# Antibody Fv variants against bacterial mannose-1-phosphate guanylyltransferase 1

The target was bacterial mannose-1-phosphate guanylyltransferase 1: MGEREVEIRVEKPWGHERIWANTDRYVGKLLVIETGKRLSLQYHRIKDETILVLRGVLRLELEDDSGALVAHELGPGEHRRIPTGRRHRFSAIERAELVEVSTPELDDVVRIEDDFGREGTSNP

The starting Fv, with heavy (HC) and light (LC) chains each numbered sequentially, was: VH: QITLKESGPTLVKPTQTLTLTCTFSGFSLSTSGMYVSWIRQPPGKALEWLALILGDIGTANNPSLKSRLTVTKDTSKNQVVLTMTNMDPVDTATYYCARDEGRISLAYWGQGTLVTVSS VL: DIQMTQSPSSLSTSVGDRVTITCRASQGIGRNLAWYQQKPGKAPKLLIYEASNLASGVASRFSGSGSGTDFTFTISSLQPEDVATYFCQQFLGRTLTFGQGTKLEIK

Co-folded model of the target and the binder:
Amino acid sequence: MGEREVEIRVEKPWGHERIWANTDRYVGKLLVIETGKRLSLQYHRIKDETILVLRGVLRLELEDDSGALVAHELGPGEHRRIPTGRRHRFSAIERAELVEVSTPELDDVVRIEDDFGREGTSNP
Amino acid sequence: QITLKESGPTLVKPTQTLTLTCTFSGFSLSTSGMYVSWIRQPPGKALEWLALILGDIGTANNPSLKSRLTVTKDTSKNQVVLTMTNMDPVDTATYYCARDEGRISLAYWGQGTLVTVSS
Amino acid sequence: DIQMTQSPSSLSTSVGDRVTITCRASQGIGRNLAWYQQKPGKAPKLLIYEASNLASGVASRFSGSGSGTDFTFTISSLQPEDVATYFCQQFLGRTLTFGQGTKLEIK
Repeated sequence: MGEREVEIRVEKPWGHERIWANTDRYVGKLLVIETGKRLSLQYHRIKDETILVLRGVLRLELEDDSGALVAHELGPGEHRRIPTGRRHRFSAIERAELVEVSTPELDDVVRIEDDFGREGTSNP
Repeated sequence: QITLKESGPTLVKPTQTLTLTCTFSGFSLSTSGMYVSWIRQPPGKALEWLALILGDIGTANNPSLKSRLTVTKDTSKNQVVLTMTNMDPVDTATYYCARDEGRISLAYWGQGTLVTVSS
Repeated sequence: DIQMTQSPSSLSTSVGDRVTITCRASQGIGRNLAWYQQKPGKAPKLLIYEASNLASGVASRFSGSGSGTDFTFTISSLQPEDVATYFCQQFLGRTLTFGQGTKLEIK
């Protein structure tokens, strides 16, 4: 049996990620967010991504065209693009599993607010 | 102190390749969220963004020029290098590098270097 | 790409007057908009970021407002040293785009 691409597991204070595709053109991840945890409020300088919820209930805060941070609840089968430059935050209302597909800029994260003290580049 | 400085030729002949180096200090491209952009300005005209580089993981180029532009870096020397092929007299401009800080925009600029493209 | 349309292209007014320059984005950019001042022979200087935040060390007579597609830059009382070209710039997309500039002169 031939060896398939080996996924990479990354532990996070809110749960974990499993990176199952990583090429110079795109990345595919699974995010598992534990109940009641939330990720940082963040944006990407050039990374463009779309998420799809597989299980649970995700609260997505996403900056709209006017600049307001608007909350959405997403359940299984629902998806949302997170365009480059838009502030967003994921929270699990119920333990959430979501797929993220994106452009390849894995470390392109600017954290604005973080429950876990992991500010990326922060601006005054 | 955060500084950036452009270096390279000031005169280039048509069809040649331009190579400009941005040398910076007071920050590192290895630091997450520190980016460098290249911008040019033809004499008396508007600013035109050319490209950016973020750390080790990505670049974005102005689509109108993208086949002509390459941006690379040397983190050991705190340098970013812009390469632009097939220069033409319309490419005569002052070329700037600037630290790109996302939502803070471009707070730190180099002094700029005028590149003249002529026969 | 997101295009920025700046108005007016030039402006001549008197010391002490209120100056208003506008920028319109081709699509909603939230508050992801900056304003720069550029004096002849110099690199641009950041004045306003995120539409309305004054950059460090910038005089309080400068201000910005707006969100979405329509943005305004204001000098409350024009000073002689404010003679310059002013640019807006968006940073929401993968690429940056600048307005074409507004040349400000004293009558």

All structures and binding outcomes here came from computation, and none was measured.

1. LC L96W was predicted to weaken binding. The CDR-L3 leucine had only grazed target R45, and with tryptophan the complex could not be modelled reliably. The indole may have been too large for the space beside that arginine.

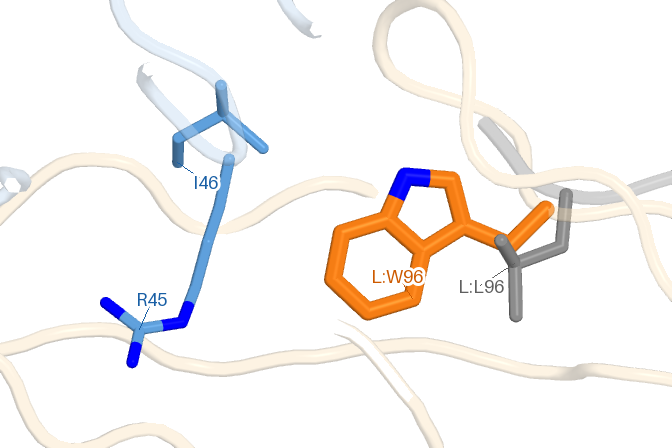
LC L96W beside target R45 and I46, with the old side chain gray, the new one orange and target residues blue. Here and below, any dashes link polar atoms that lie close in one sampled model; the description keeps to bonds found in a majority of the models.

2. HC E101N ranked far lower than the parent sequence. This CDR-H3 glutamate had made only marginal contact with target Y43, and the asparagine mutant had no dependable binding geometry. So slight a contact did not explain the cost of shortening and neutralizing the side chain.

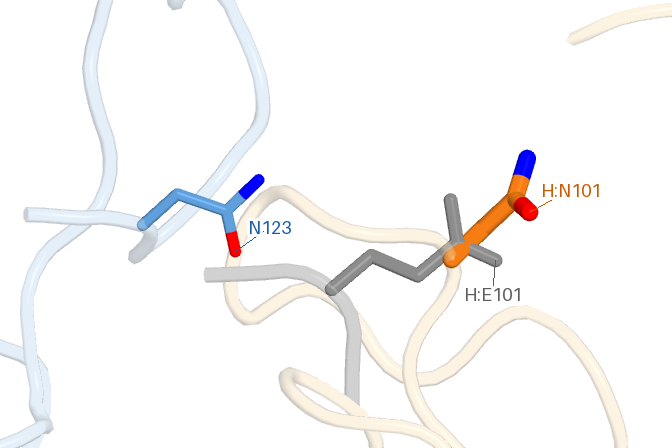
HC E101N shown with target N123.

3. LC G28Y was predicted to diminish binding. The CDR-L1 glycine had brushed target D65 and R86, whereas the tyrosine could not be placed with confidence. Perhaps the loop lacked room for a ring or relied on glycine's backbone freedom.

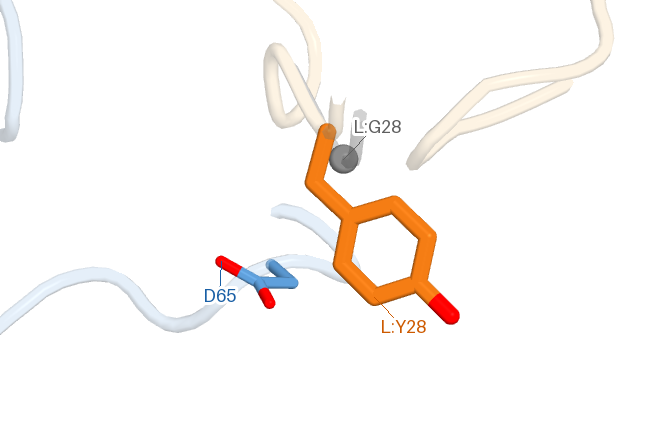
LC G28Y shown with target D65.

4. HC L52Y was predicted to weaken binding greatly. In CDR-H2, the leucine had rested against target R45 and I46, a sensible match for the aliphatic parts of both. The mutant gave no trustworthy arrangement, suggesting that a longer, rigid aromatic fitted this surface poorly.

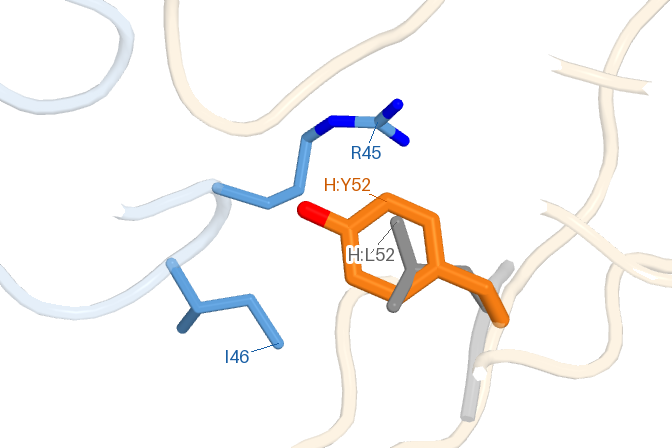
HC L52Y beside target R45 and I46.

5. HC L52D, at the same position, also ranked far lower. Aspartate might in principle have paired with target R45, but no convincing complex emerged. Together with the tyrosine result, this implied a need for leucine's size and hydrophobicity against target R45 and I46.

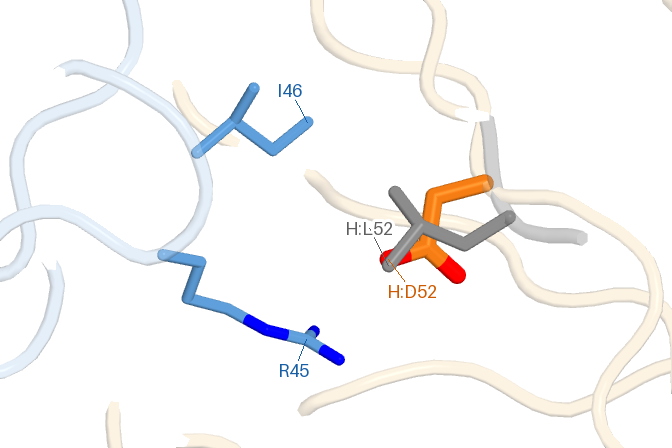
HC L52D beside target R45 and I46.

6. HC I57H, LC I29H and LC L92H together were predicted to diminish binding sharply. HC I57 had lain against target E105, L106 and D107, LC L92 against target G85 and R86, and LC I29 had skimmed target D65. The histidines' positions remained uncertain. Replacing aliphatic side chains with polar rings probably disturbed packing, though no single mutation could be blamed.

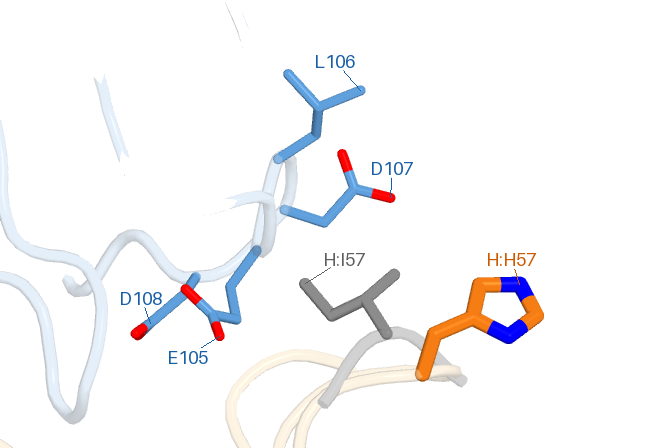
HC I57H, laid onto the parent's pose, with target E105, L106, D107 and D108.

7. With LC L96V, the design ranked far lower. Leucine's glancing contact with target R45 gave way to an unresolved interface. Since both a larger and a smaller hydrophobe lost ground, leucine's shape may have mattered, possibly for supporting the neighbouring loops.

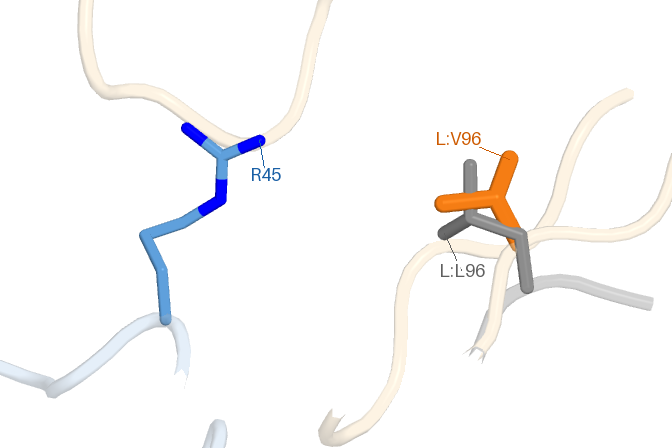
LC L96V beside target R45.

8. HC D100H was predicted to weaken binding severely. The CDR-H3 aspartate had packed against target R45 and formed a salt bridge with it. The mutant could not be positioned reliably, plausibly because a bulkier, mostly neutral histidine could not balance the arginine's charge.

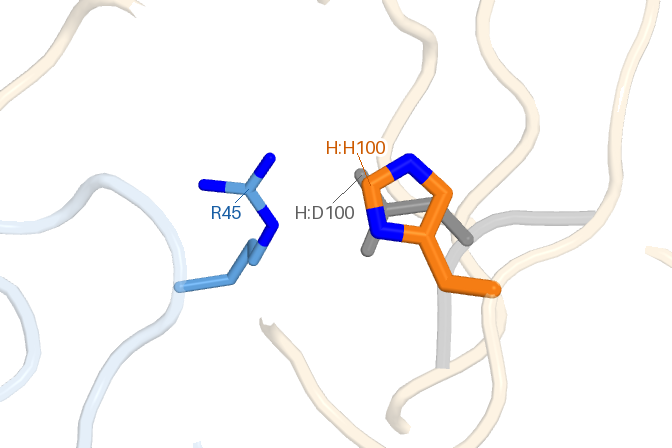
HC D100H, laid onto the parent's pose, with target R45.

9. The HC G102D mutant ranked much lower. This CDR-H3 glycine had sat just within reach of target Y43 and R45, and aspartate left the binding mode undefined. Despite the nearby positive charge, the loop apparently had trouble accommodating a side chain here.

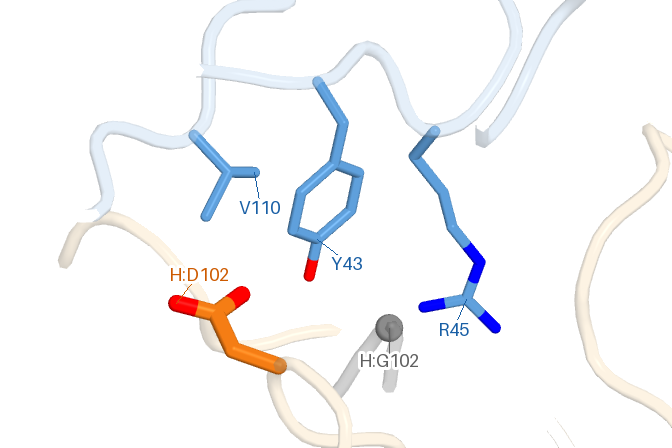
HC G102D with target Y43, R45 and V110.

10. HC I104H was predicted to diminish binding greatly, leaving the starting Fv as the parent sequence. The CDR-H3 isoleucine had no persistent target contact, and the histidine mutant yielded no reliable complex. The contacts offered no explanation.

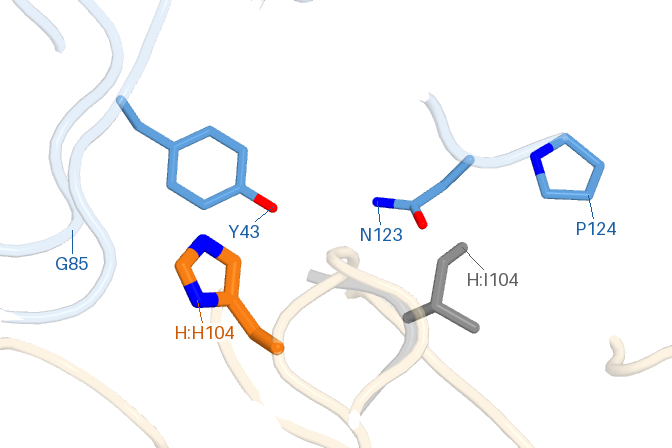
HC I104H, laid onto the parent's pose, with target Y43, G85, N123 and P124.

11. HC T59K was predicted to strengthen binding and entered the parent sequence. In CDR-H2, threonine and lysine alike only grazed target I46. Elsewhere, LC L96 now packed against target R45, while HC D100 lost its packing there but kept the salt bridge. The added positive charge may have suited the target's acidic E105 to D108 loop, although no direct pairing appeared.

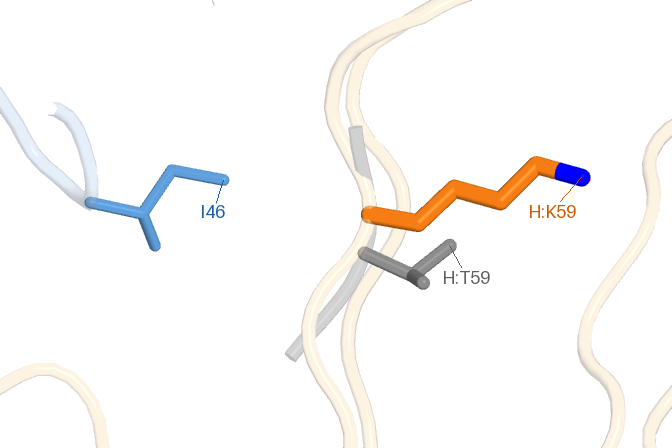
HC T59K beside target I46.

12. Combining HC R103P, LC R94G and LC L96V gave a mutant that ranked far lower than the new parent sequence. HC R103 had packed against target Y43 and R87, formed a salt bridge with target E63 and hydrogen-bonded to the target G85 backbone, while its own backbone bonded to target Y43. LC R94 had held target I46 through packing and a bond to its backbone, and had paired with target E105. LC L96 had leaned on target R45. No credible binding mode remained. Losing HC R103 was a likely contributor, but LC L96V had already been very costly alone.

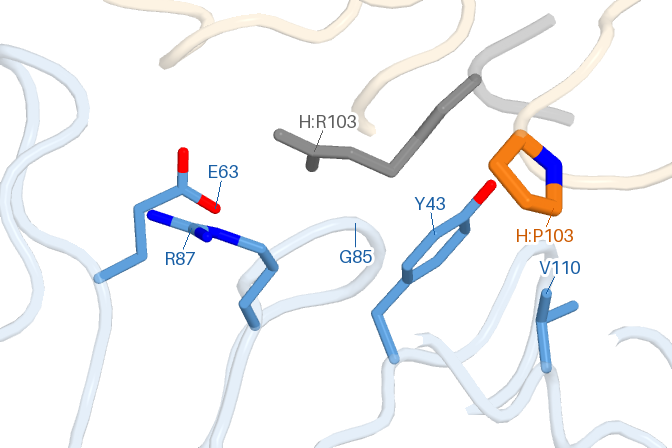
HC R103P with target Y43, E63, G85, R87 and V110.

13. HC G55S was predicted to boost binding and was carried forward. The CDR-H2 glycine had made no lasting contact, whereas serine hydrogen-bonded to target D107. HC L54 shifted its packing from target I46 to D107, and HC I57 gained packing against target L106. Hydrogen bonds from HC S32 and LC S67 to the backbones of target V109 and S66, respectively, disappeared. A small hydroxyl donor suits a carboxylate, and the closer fit to this loop presumably outweighed those losses.

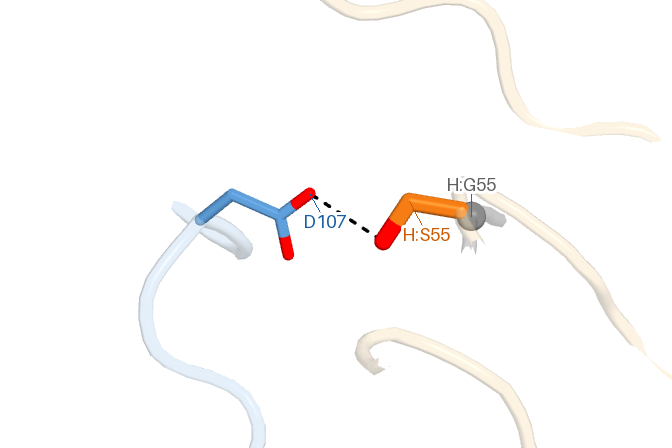
HC G55S beside target D107.

14. HC I104E, LC F91N and LC R94G together ranked higher, and all three joined the parent sequence. Neither HC position 104 nor LC position 91 touched the target consistently, before or after. In the parent, LC R94 had packed against target I46 and bonded through its backbone to target R45; glycine merely brushed target R45 and T84. LC L96 also lost its packing against target R45. These thinner contacts did not account for the gain, and no mutation could be credited individually.

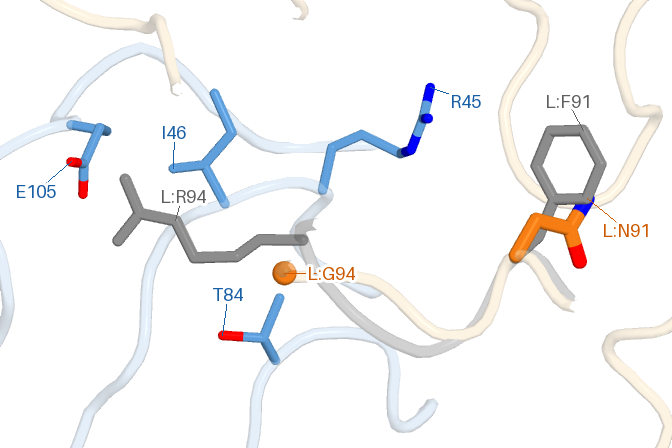
LC R94G and LC F91N with target R45, I46, T84 and E105.

15. HC G102Y was predicted to weaken binding greatly. Tyrosine packed against target Y43 and R45, which glycine had hardly reached, but the backbone hydrogen bond from neighbouring HC R103 to target Y43 was lost. Read alongside HC G102D, this suggested that glycine let CDR-H3 seat its backbone against the target, and that extra packing was no substitute.

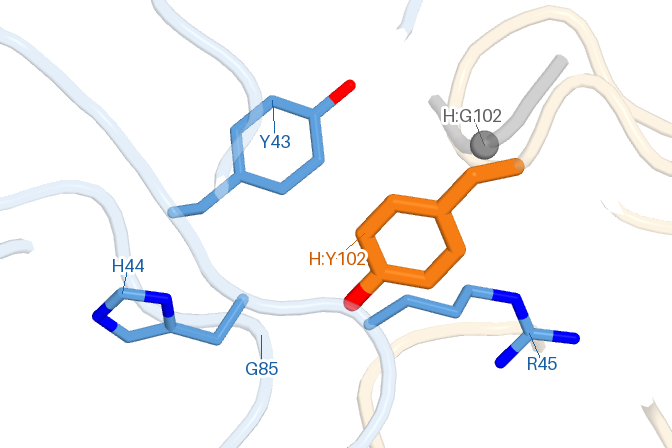
HC G102Y with target Y43, H44, R45 and G85.

16. The mutant carrying LC R31K, LC N32R and LC G94L ranked lower and was not kept. LC position 31 stayed without a stable contact. LC R32 replaced asparagine's faint touch on target E63 with packing against target Y43 and a hydrogen bond to the target G85 backbone. LC L94 packed against target I46, where glycine had only skimmed target R45 and T84. Meanwhile, HC R103 gained packing against target I112 but lost its salt bridge, hydrogen bond and packing with target E63, G85 and R87, respectively. The two arginines may have competed for one site, although the mutations were not tested separately.

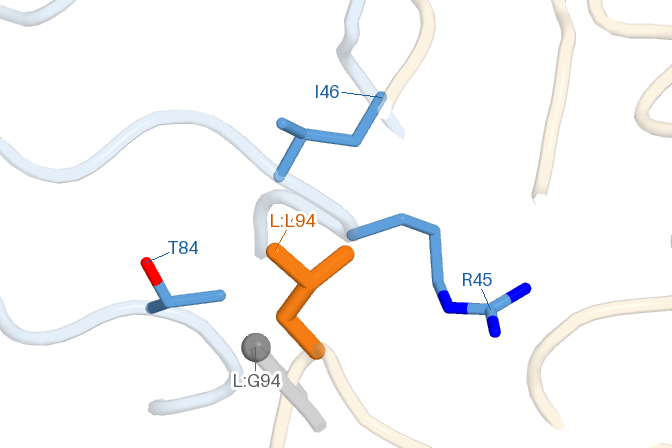
LC G94L with target R45, I46 and T84.

The best design overall was mutant 14, which carried HC G55S, T59K and I104E with LC F91N and R94G. It ranked far higher than the start, and its interface was predicted with confidence.

Its sequence was: VH: QITLKESGPTLVKPTQTLTLTCTFSGFSLSTSGMYVSWIRQPPGKALEWLALILSDIGKANNPSLKSRLTVTKDTSKNQVVLTMTNMDPVDTATYYCARDEGRESLAYWGQGTLVTVSS VL: DIQMTQSPSSLSTSVGDRVTITCRASQGIGRNLAWYQQKPGKAPKLLIYEASNLASGVASRFSGSGSGTDFTFTISSLQPEDVATYFCQQNLGGTLTFGQGTKLEIK

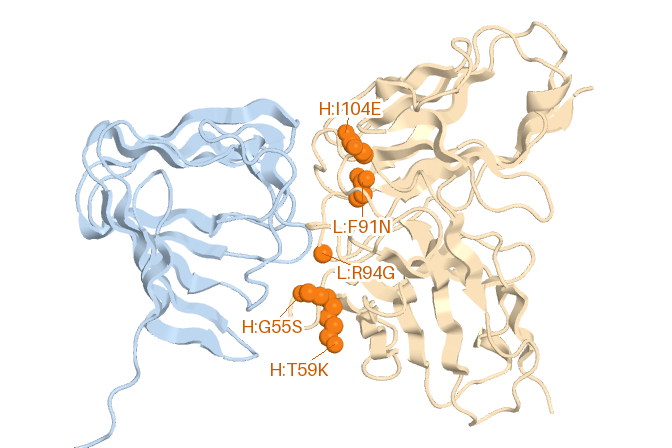
The whole final complex, with the target pale blue, the binder pale orange and side chains that differ from the start as orange spheres.

The predictions favored a binder that surrounded target R45 and I46, with an acid at HC 100 for the salt bridge and leucine at HC 52 against both residues. HC Y35 added packing against target R45 and a hydrogen bond to target D108. Along the target's L106 to D108 loop, the preferred design used aliphatic side chains at HC 54 and 57 and a small hydrogen-bond donor at HC 55, with lysine nearby at HC 59. Arginine at HC 103, preceded by glycine, engaged target Y43, E63, G85 and R87. LC L92 covered target G85, and LC G30 bonded backbone to backbone with target D65.

The predictions also favored keeping HC E101, LC G28 and LC L96 despite their sparse contacts. They disfavored tyrosine or aspartate at HC 52 and 102, histidine at HC 100 or 104, and new contacts that came at the expense of those made by HC R103.